Scientist: A helical tyrosine stands out on this target, a DUF7343 domain-containing protein from Thermoprotei, and our binder is a nanobody, numbered sequentially.

Target: MQRLFLNFVAKGKGEIILEEAPLLDDKDKQILEVIRKFGGEVAQTIVVKYTGLPKSTISRKIRKLEKMGYIKVIRKGRINILKIVKEEE

Starting nanobody: QVQLQESGGGLVQAGGSLRLSCVASGRISSDSLTVWFRQAPGKERKFVAAIDGEDTQYAESVKGRFTISRDNAKNTVHLQMNSLKPEDTAVYYCHSIDDDTGNKYWGKGTQVTVSS

Structure prediction before any mutation:
């Protein structure tokens, strides 16, 4: 159970109302769960197929999860490998 | 409606080889994701290998020993298992996601038993 107070966290420089950053939503958790099913490391294209989510949604979620420190994106040739580096609580 | 059927399991001595097959009984796209999972008694189902078009991925514990491949003419995905170890003993399940429909299918499993 996690709360997102308000997405207006950046109202102005230096006057940001400190609210907890958006926590993992259901789609973020779904992506992490798929990666775990594949042993903690899996191709991004497999995550797209397994979740059924649009490629654009997966791309945005992957960037979010990497910025939050949950995964690392590893380029191998022309594919992205997603690796869990932080366990969700 | 697609049904998956695994075959090729059995009893084999350590160091031996087996070739598993997963045959789809209906139309499934040639770019469908197919995954092998395995489940030892009392354990949760674990990833073994996946094929997505021409791309393959393997669990670390089987890299270099197992090879996944697809024969689209026969609507079949194979898992070649070499250098088998007792810890490879499990029921092996085939799982596919049809790229065209998004529908997910599971086979009933095939037993692999590796004796020392």
């Amino acid at each position: 159970m996690q709360r997102l107070f308000l997405n207006f966290v950046a109202k102005g420089k230096g006057e940001i109302i400190l609210e907890e950053a958006p926590l993992l939503d259901d789609k973020d958790k779904q992506i992490l769960e798929v990666i775990r099913k594949f042993g903690g490391e899996v191709a991004q294209t497999i995550v797209v197929k397994y979740t059924g989510l649009p490629k654009s949604t997966i791309s945005r979620k992957i960037r979010k999860l990497e910025k939050m420190g949950y995964i690392k994106v590893i380029r191998k040739g022309r594919i992205n490998i997603l690796k869990i580096v932080k366990e969700e609580e | 409606q697609v049904q998956l059927q695994e075959s090729g399991g059995g009893l084999v001595q350590a160091g031996g080889s087996l070739r598993l097959s997963c045959v789809a009984s209906g139309r499934i796209s040639s770019d469908s994701l197919t995954v092998w999972f395995r489940q030892a008694p009392g354990k949760e189902r674990k990833f073994v290998a996946a094929i997505d078009g021409e791309d393959t991925q393997y669990a670390e514990s089987v890299k270099g020993r197992f090879t996944i491949s697809r024969d689209n003419a026969k609507n079949t995905v194979h898992l070649q298992m070499n250098s088998l170890k007792p810890e490879d003993t499990a029921v092996y399940y085939c799982h596919s996601i049809d790229d065209d429909t998004g529908n997910k299918y599971w086979g009933k499993g095939t037993q692999v038993t590796v004796s020392s």

Colleague: That is the target's Tyr50, near its Phe38, Ile46 and Lys49. All structures and outcomes here come from computational prediction, not measurement.

Scientist: True or false: Leu33Trp, in the nanobody's CDR1, binds less tightly than the starting design.

Colleague: True, far less tightly, by prediction. Leu33 rests against the target's Ile46 and Lys49, whereas the variant has no reliable placement. The indole is probably too bulky, so we keep leucine.

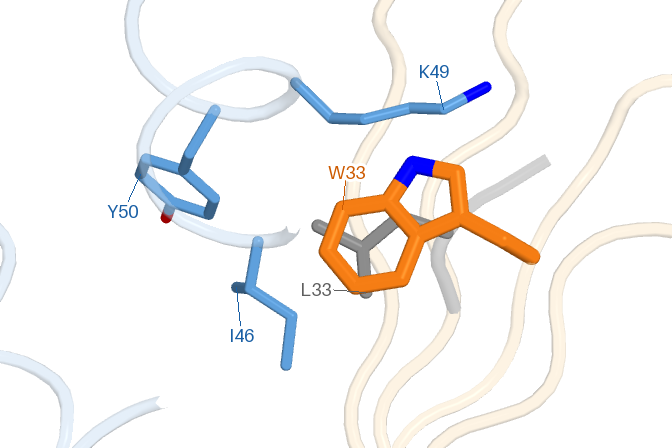
Leu33Trp beside target Ile46, Lys49 and Tyr50, with the old side chain gray, the new one orange and target residues blue. These views use one predicted model apiece and draw its polar contacts as dashes; the text counts only contacts that most of the models share.

Scientist: Does Val35Ile, also in CDR1, make a weaker binder?

Colleague: No, a stronger one in the model. Valine touches the target's Phe38, while isoleucine, one carbon larger, also reaches Tyr50, as does the side chain of the binder's Lys104. Fuller packing against these rings plausibly helps. This becomes the working design.

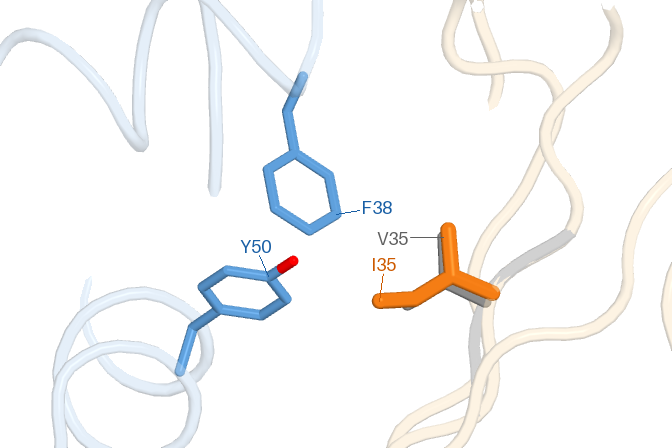
Val35Ile with target Phe38 and Tyr50.

Scientist: I'm considering Asp31Asn in CDR1. Better or worse than the working design?

Colleague: Neither; predicted binding is about the same. Both residues hydrogen-bond to the target's Lys49 through their own backbone, which needs no side-chain charge. Asp31 stays.

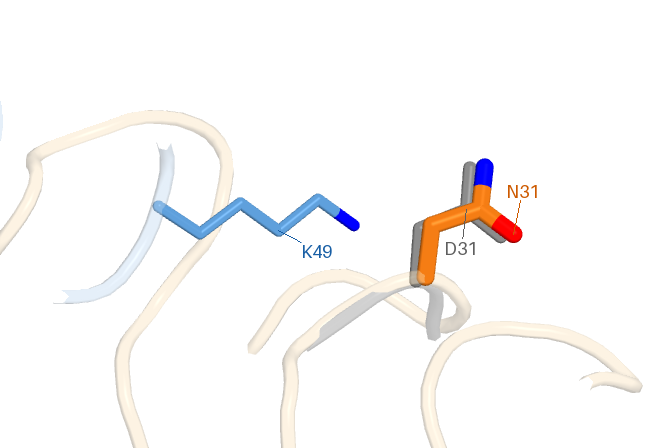
Asp31Asn with target Lys49.

Scientist: So if I introduce Asp55Leu in CDR2, does binding go down?

Colleague: No, it is predicted to rise sharply. A salt bridge to the target's Arg78 gives way to packing against Ile46. The binder's Leu33 gains contact with Tyr50, and its Gln57 with Ala43 and Ile46, though Gln57 loses a hydrogen bond to the Glu41 backbone. Covering hydrophobic surface seems worth more than that ion pair. Leu55 joins the working design.

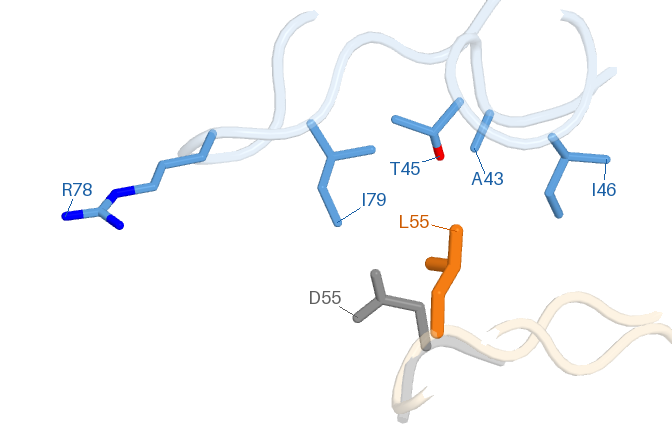
Asp55Leu with target Ala43, Thr45, Ile46, Arg78 and Ile79.

Scientist: True or false: Asp31Arg binds less tightly than the working design.

Colleague: False; computed binding is roughly equal. The backbone hydrogen bond to the target's Lys49 survives even charge reversal, suggesting this side chain matters little. We leave it as aspartate.

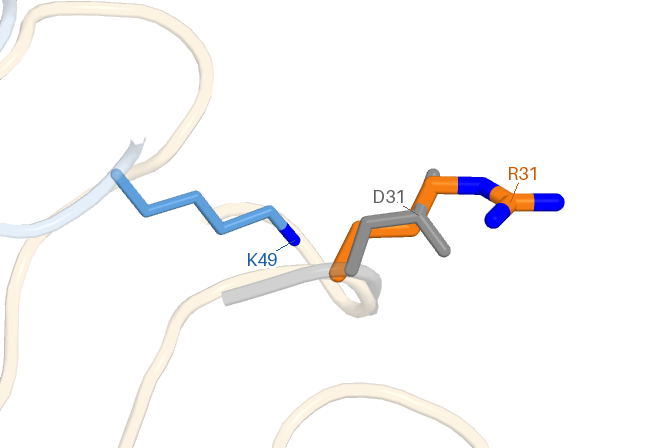
Asp31Arg with target Lys49.

Scientist: Does Ile35His/Asp52Arg/Asp99Gly/Lys104Leu weaken the binder?

Colleague: Yes, greatly in the prediction, and no dependable complex emerges. In the working design, Asp52 in CDR2 and Asp99 in CDR3 meet the target's Lys49, Asp52 through a salt bridge, while Ile35 and Lys104 contact Tyr50. Arginine could repel that lysine, but this step cannot single out a cause. We take none of them.

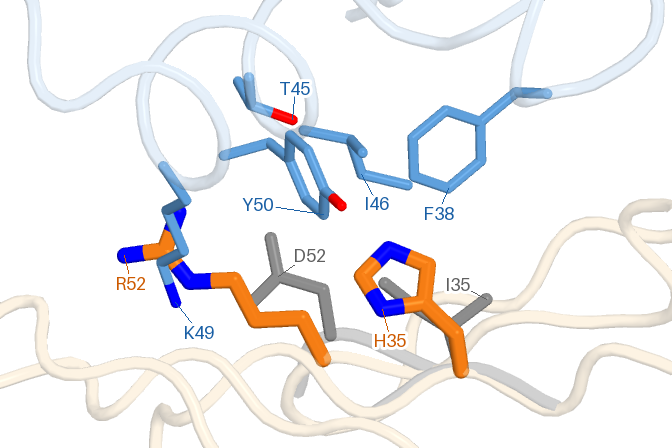
Asp52Arg and Ile35His, overlaid on the earlier design's pose, with target Phe38, Ile46, Lys49 and Tyr50.

Scientist: Would ordering Leu33Phe/Ala50Val/Asp52Gln/Asp99Asn get me better or worse binding?

Colleague: Much worse, the model predicts, with no trustworthy pose. Both acids by the target's Lys49 become neutral, while Leu33 and Ala50, a CDR2 residue grazing Phe38 and Ile46, grow larger. Lost attraction or crowding could be responsible. The working design stands.

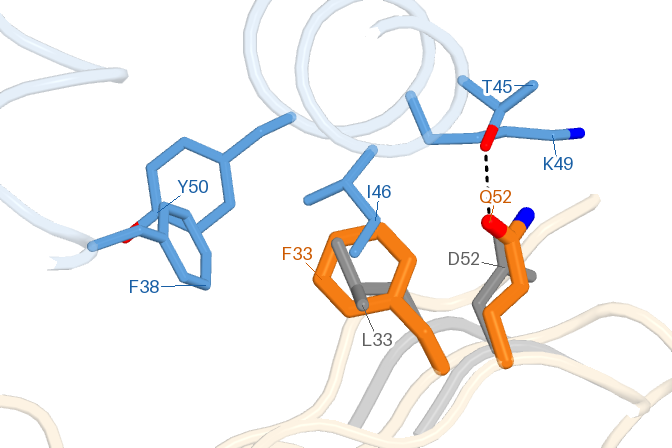
Leu33Phe and Asp52Gln with target Phe38, Ile46, Lys49 and Tyr50.

Scientist: If I introduce just Asp52Glu, does binding drop?

Colleague: Yes, it is expected to. Glutamate keeps the salt bridge to the target's Lys49, adds a hydrogen bond to Thr45 and touches Ile46. However, the binder's His95 loses both its hydrogen bond and its packing with Tyr50. The longer acid may shift the whole fit, so we keep Asp52.

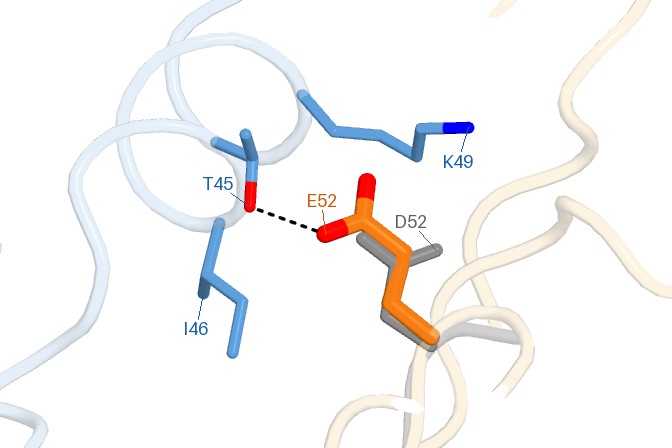
Asp52Glu with target Thr45, Ile46 and Lys49.

Scientist: True or false: Leu33Ile loosens binding.

Colleague: True, as modelled. Leucine contacts the target's Ile46, Lys49 and Tyr50; isoleucine retains only Lys49, and the binder's Gln57 slips off Ile46. Branching nearer the backbone may fit less well despite the equal size. Leu33 remains.

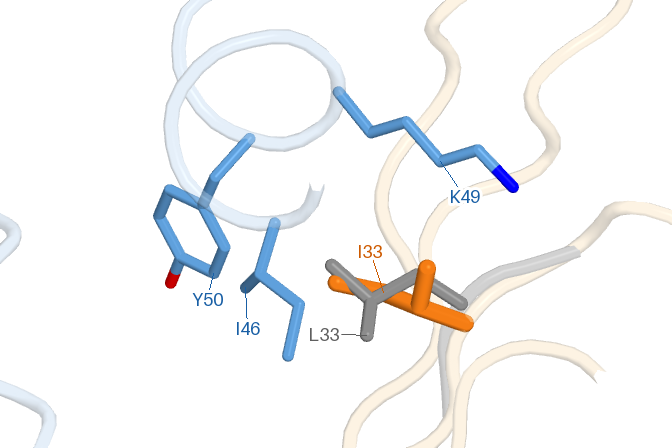
Leu33Ile with target Ile46, Lys49 and Tyr50.

Scientist: Does Leu33Ile/Ile35Val/Ala50Ser/Ile97Val make a weaker binder?

Colleague: Yes, a far weaker one by prediction. The substituted residues all keep their partners, even Ile33 this time, so their own contacts don't explain it. Elsewhere, the binder's Leu55 and Gln57 come away from the target's Ile46, and Lys104 stops packing against Tyr50. Small changes may add up to a looser fit, and we drop the set.

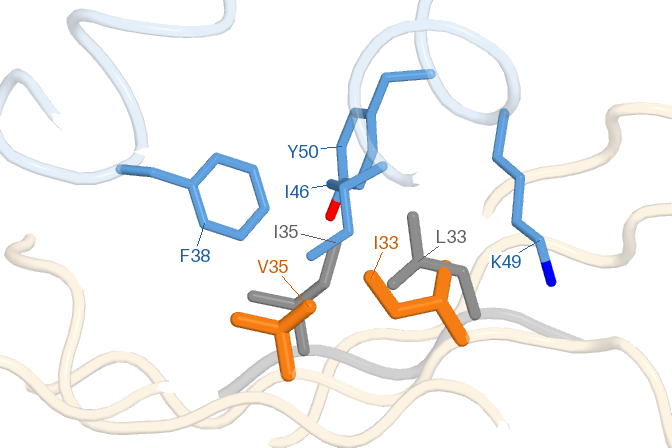
Leu33Ile and Ile35Val with target Phe38, Ile46, Lys49 and Tyr50.

Scientist: Is Leu33Ile/Ile35Phe/Gln57Asn/Ile97Leu a better or worse one to order?

Colleague: Far worse in predicted binding, and its placement is uncertain. Gln57 in CDR2 normally hydrogen-bonds to the target's Ala43 backbone, which the shorter asparagine might not reach. The other three reshape the surface facing Tyr50. Their effects can't be separated, and none is kept.

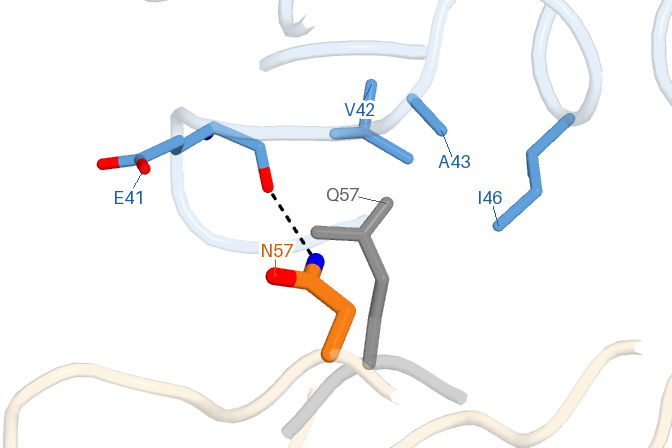
Gln57Asn with target Glu41, Val42, Ala43 and Ile46.

Scientist: So with Ala50Gly, does binding go down?

Colleague: Yes, computed binding falls. Alanine only brushes the target's Phe38 and Ile46, but glycine makes no lasting contact, and the binder's Gln57 loses its packing with Ala43. Removing the methyl may leave a gap or loosen the backbone. We don't adopt it.

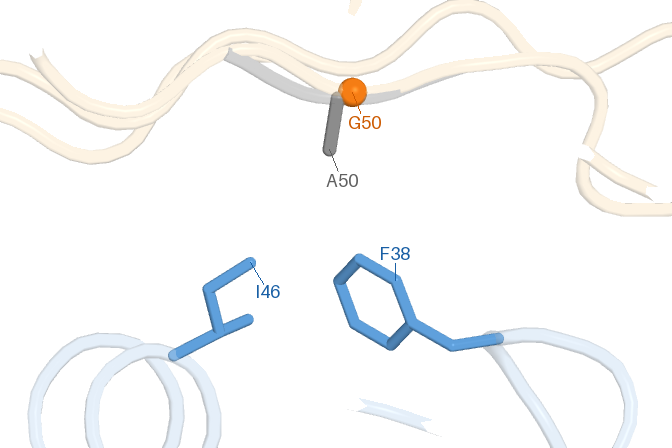
Ala50Gly with target Phe38 and Ile46.

Scientist: True or false: His95Phe, in CDR3, binds less tightly.

Colleague: True, according to the prediction. Phenylalanine still lies against the target's Tyr50 but cannot make histidine's hydrogen bond, and the binder's Lys104 loses its hold on Tyr50 too. A polar ring apparently helps organize this corner, so His95 stays.

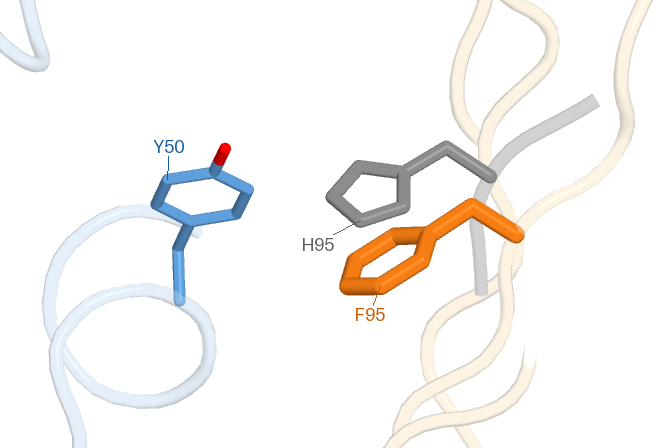
His95Phe with target Tyr50.

Scientist: Does Asp31Asn/Ala50Leu/Glu54Gly/Ile97Val weaken binding?

Colleague: No, it strengthens predicted binding. Leu50 packs against the target's Phe38 and Ile46, which alanine merely skimmed, and the binder's Asp52 gains contact with Ile46. Val97 still meets Tyr50, Asn31 only grazes Lys49, and position 54 has no persistent contact before or after. Leu33 and Ile35 lose Tyr50, and Gln57 loses Ile46. Filling space with Leu50 is a plausible explanation, but it isn't tested alone. All four enter the working design.

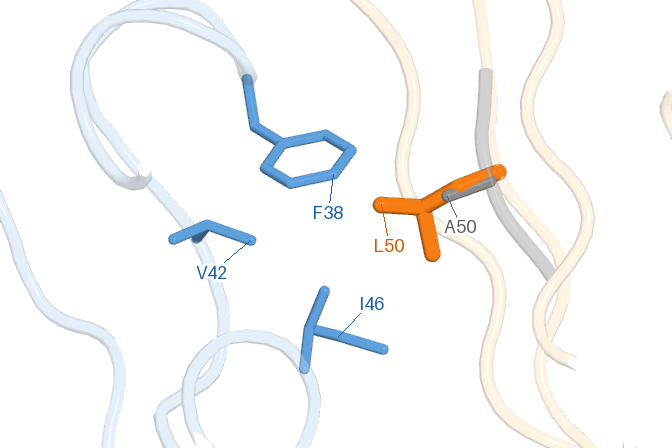
Ala50Leu with target Phe38, Val42 and Ile46.

Scientist: I'm weighing Ile35Gly. Better or worse?

Colleague: Neither; modelled binding is about level. Isoleucine's contact with the target's Phe38 disappears, but the binder's framework Phe37 picks up that ring, and its Phe47 reaches Gly39. Those neighbors, perhaps with Leu50, may compensate, so the value of Ile35 seems to depend on its surroundings. We retain it.

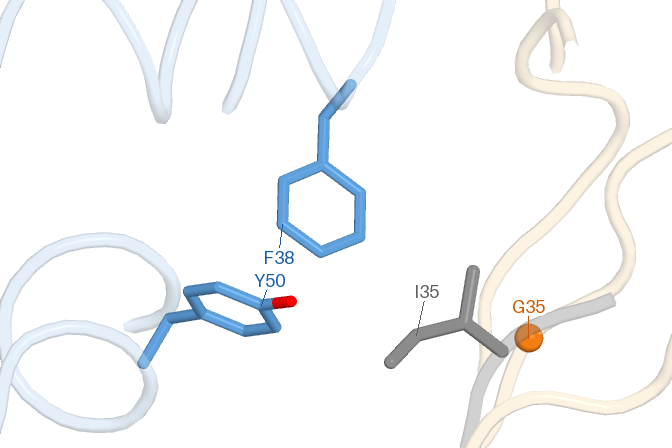
Ile35Gly with target Phe38 and Tyr50.

Scientist: If I introduce Leu50Ala/Asp52Ser/Leu55Thr/Asp99Asn, does binding go down?

Colleague: Yes, steeply in the model. Asp52 and Asp99 both form salt bridges to the target's Lys49 in the working design; serine offers only a hydrogen bond, and asparagine only packing. Ala50 and Thr55 scarcely reach Ile46. The binder's Leu33 and Ile35 regain Tyr50, but that apparently can't offset losing charge pairing and hydrophobic cover together. We discard the set.

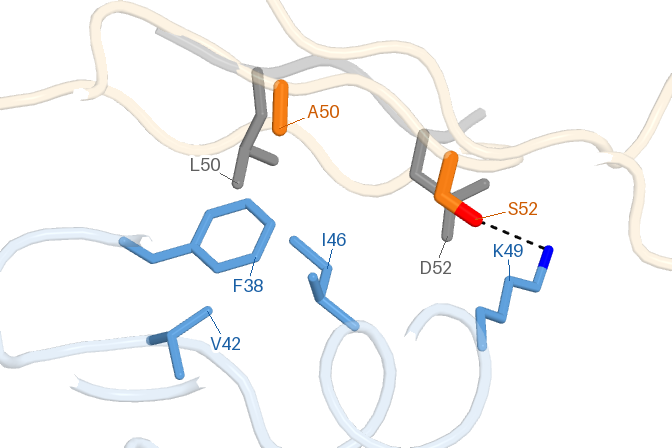
Asp52Ser and Leu50Ala with target Phe38, Val42, Ile46 and Lys49.

Scientist: True or false: Lys104Asp, in CDR3, binds less tightly.

Colleague: True, predicted binding is far weaker. Lysine lies along the target's Tyr50 and hydrogen-bonds to its backbone. Aspartate makes no stable contact, although the binder's Ile35 regains Tyr50. A short acid likely lacks the reach, and it has no donor for a backbone carbonyl. Lys104 stays.

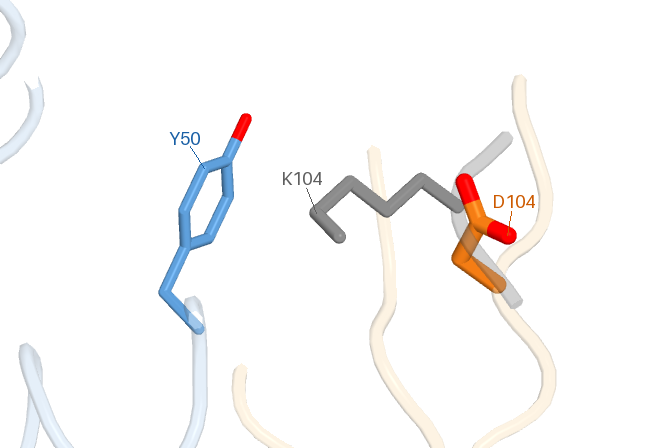
Lys104Asp with target Tyr50.

Scientist: Which design comes out best overall?

Colleague: The one carrying Asp31Asn/Val35Ile/Ala50Leu/Glu54Gly/Asp55Leu/Ile97Val. It is predicted to bind far better than the start, with a confidently modelled interface.

Its sequence: QVQLQESGGGLVQAGGSLRLSCVASGRISSNSLTIWFRQAPGKERKFVALIDGGLTQYAESVKGRFTISRDNAKNTVHLQMNSLKPEDTAVYYCHSVDDDTGNKYWGKGTQVTVSS

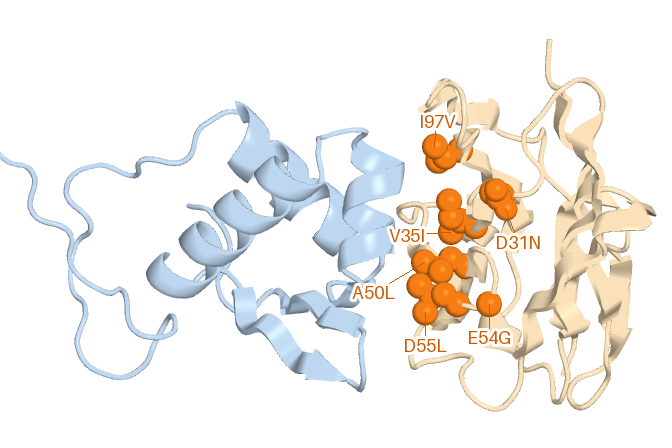
The whole final complex, with the target pale blue, the binder pale orange and side chains that differ from the start as orange spheres.

Scientist: What does this target want from a binder?

Colleague: The predictions favor hydrophobic cover over the target's Phe38 and Ile46, here from the binder's Leu33, Leu50 and Leu55, supported by Ile35 and Phe47. Leucine at 55 gives the largest isolated gain.

Around that patch, they favor short acids at binder positions 52 and 99 facing the target's Lys49, and Gln57 reaching its Ala43 backbone, though 99 and 57 change only in combinations. The target's Tyr50 is best served by residues that both pack and hydrogen-bond, His95 and Lys104, with Val97 alongside.

Binder position 31 is tolerant, and 35 can be in the final setting. The predictions argue against tryptophan or isoleucine at 33, glycine at 50, a longer acid at 52, phenylalanine at 95 and aspartate at 104.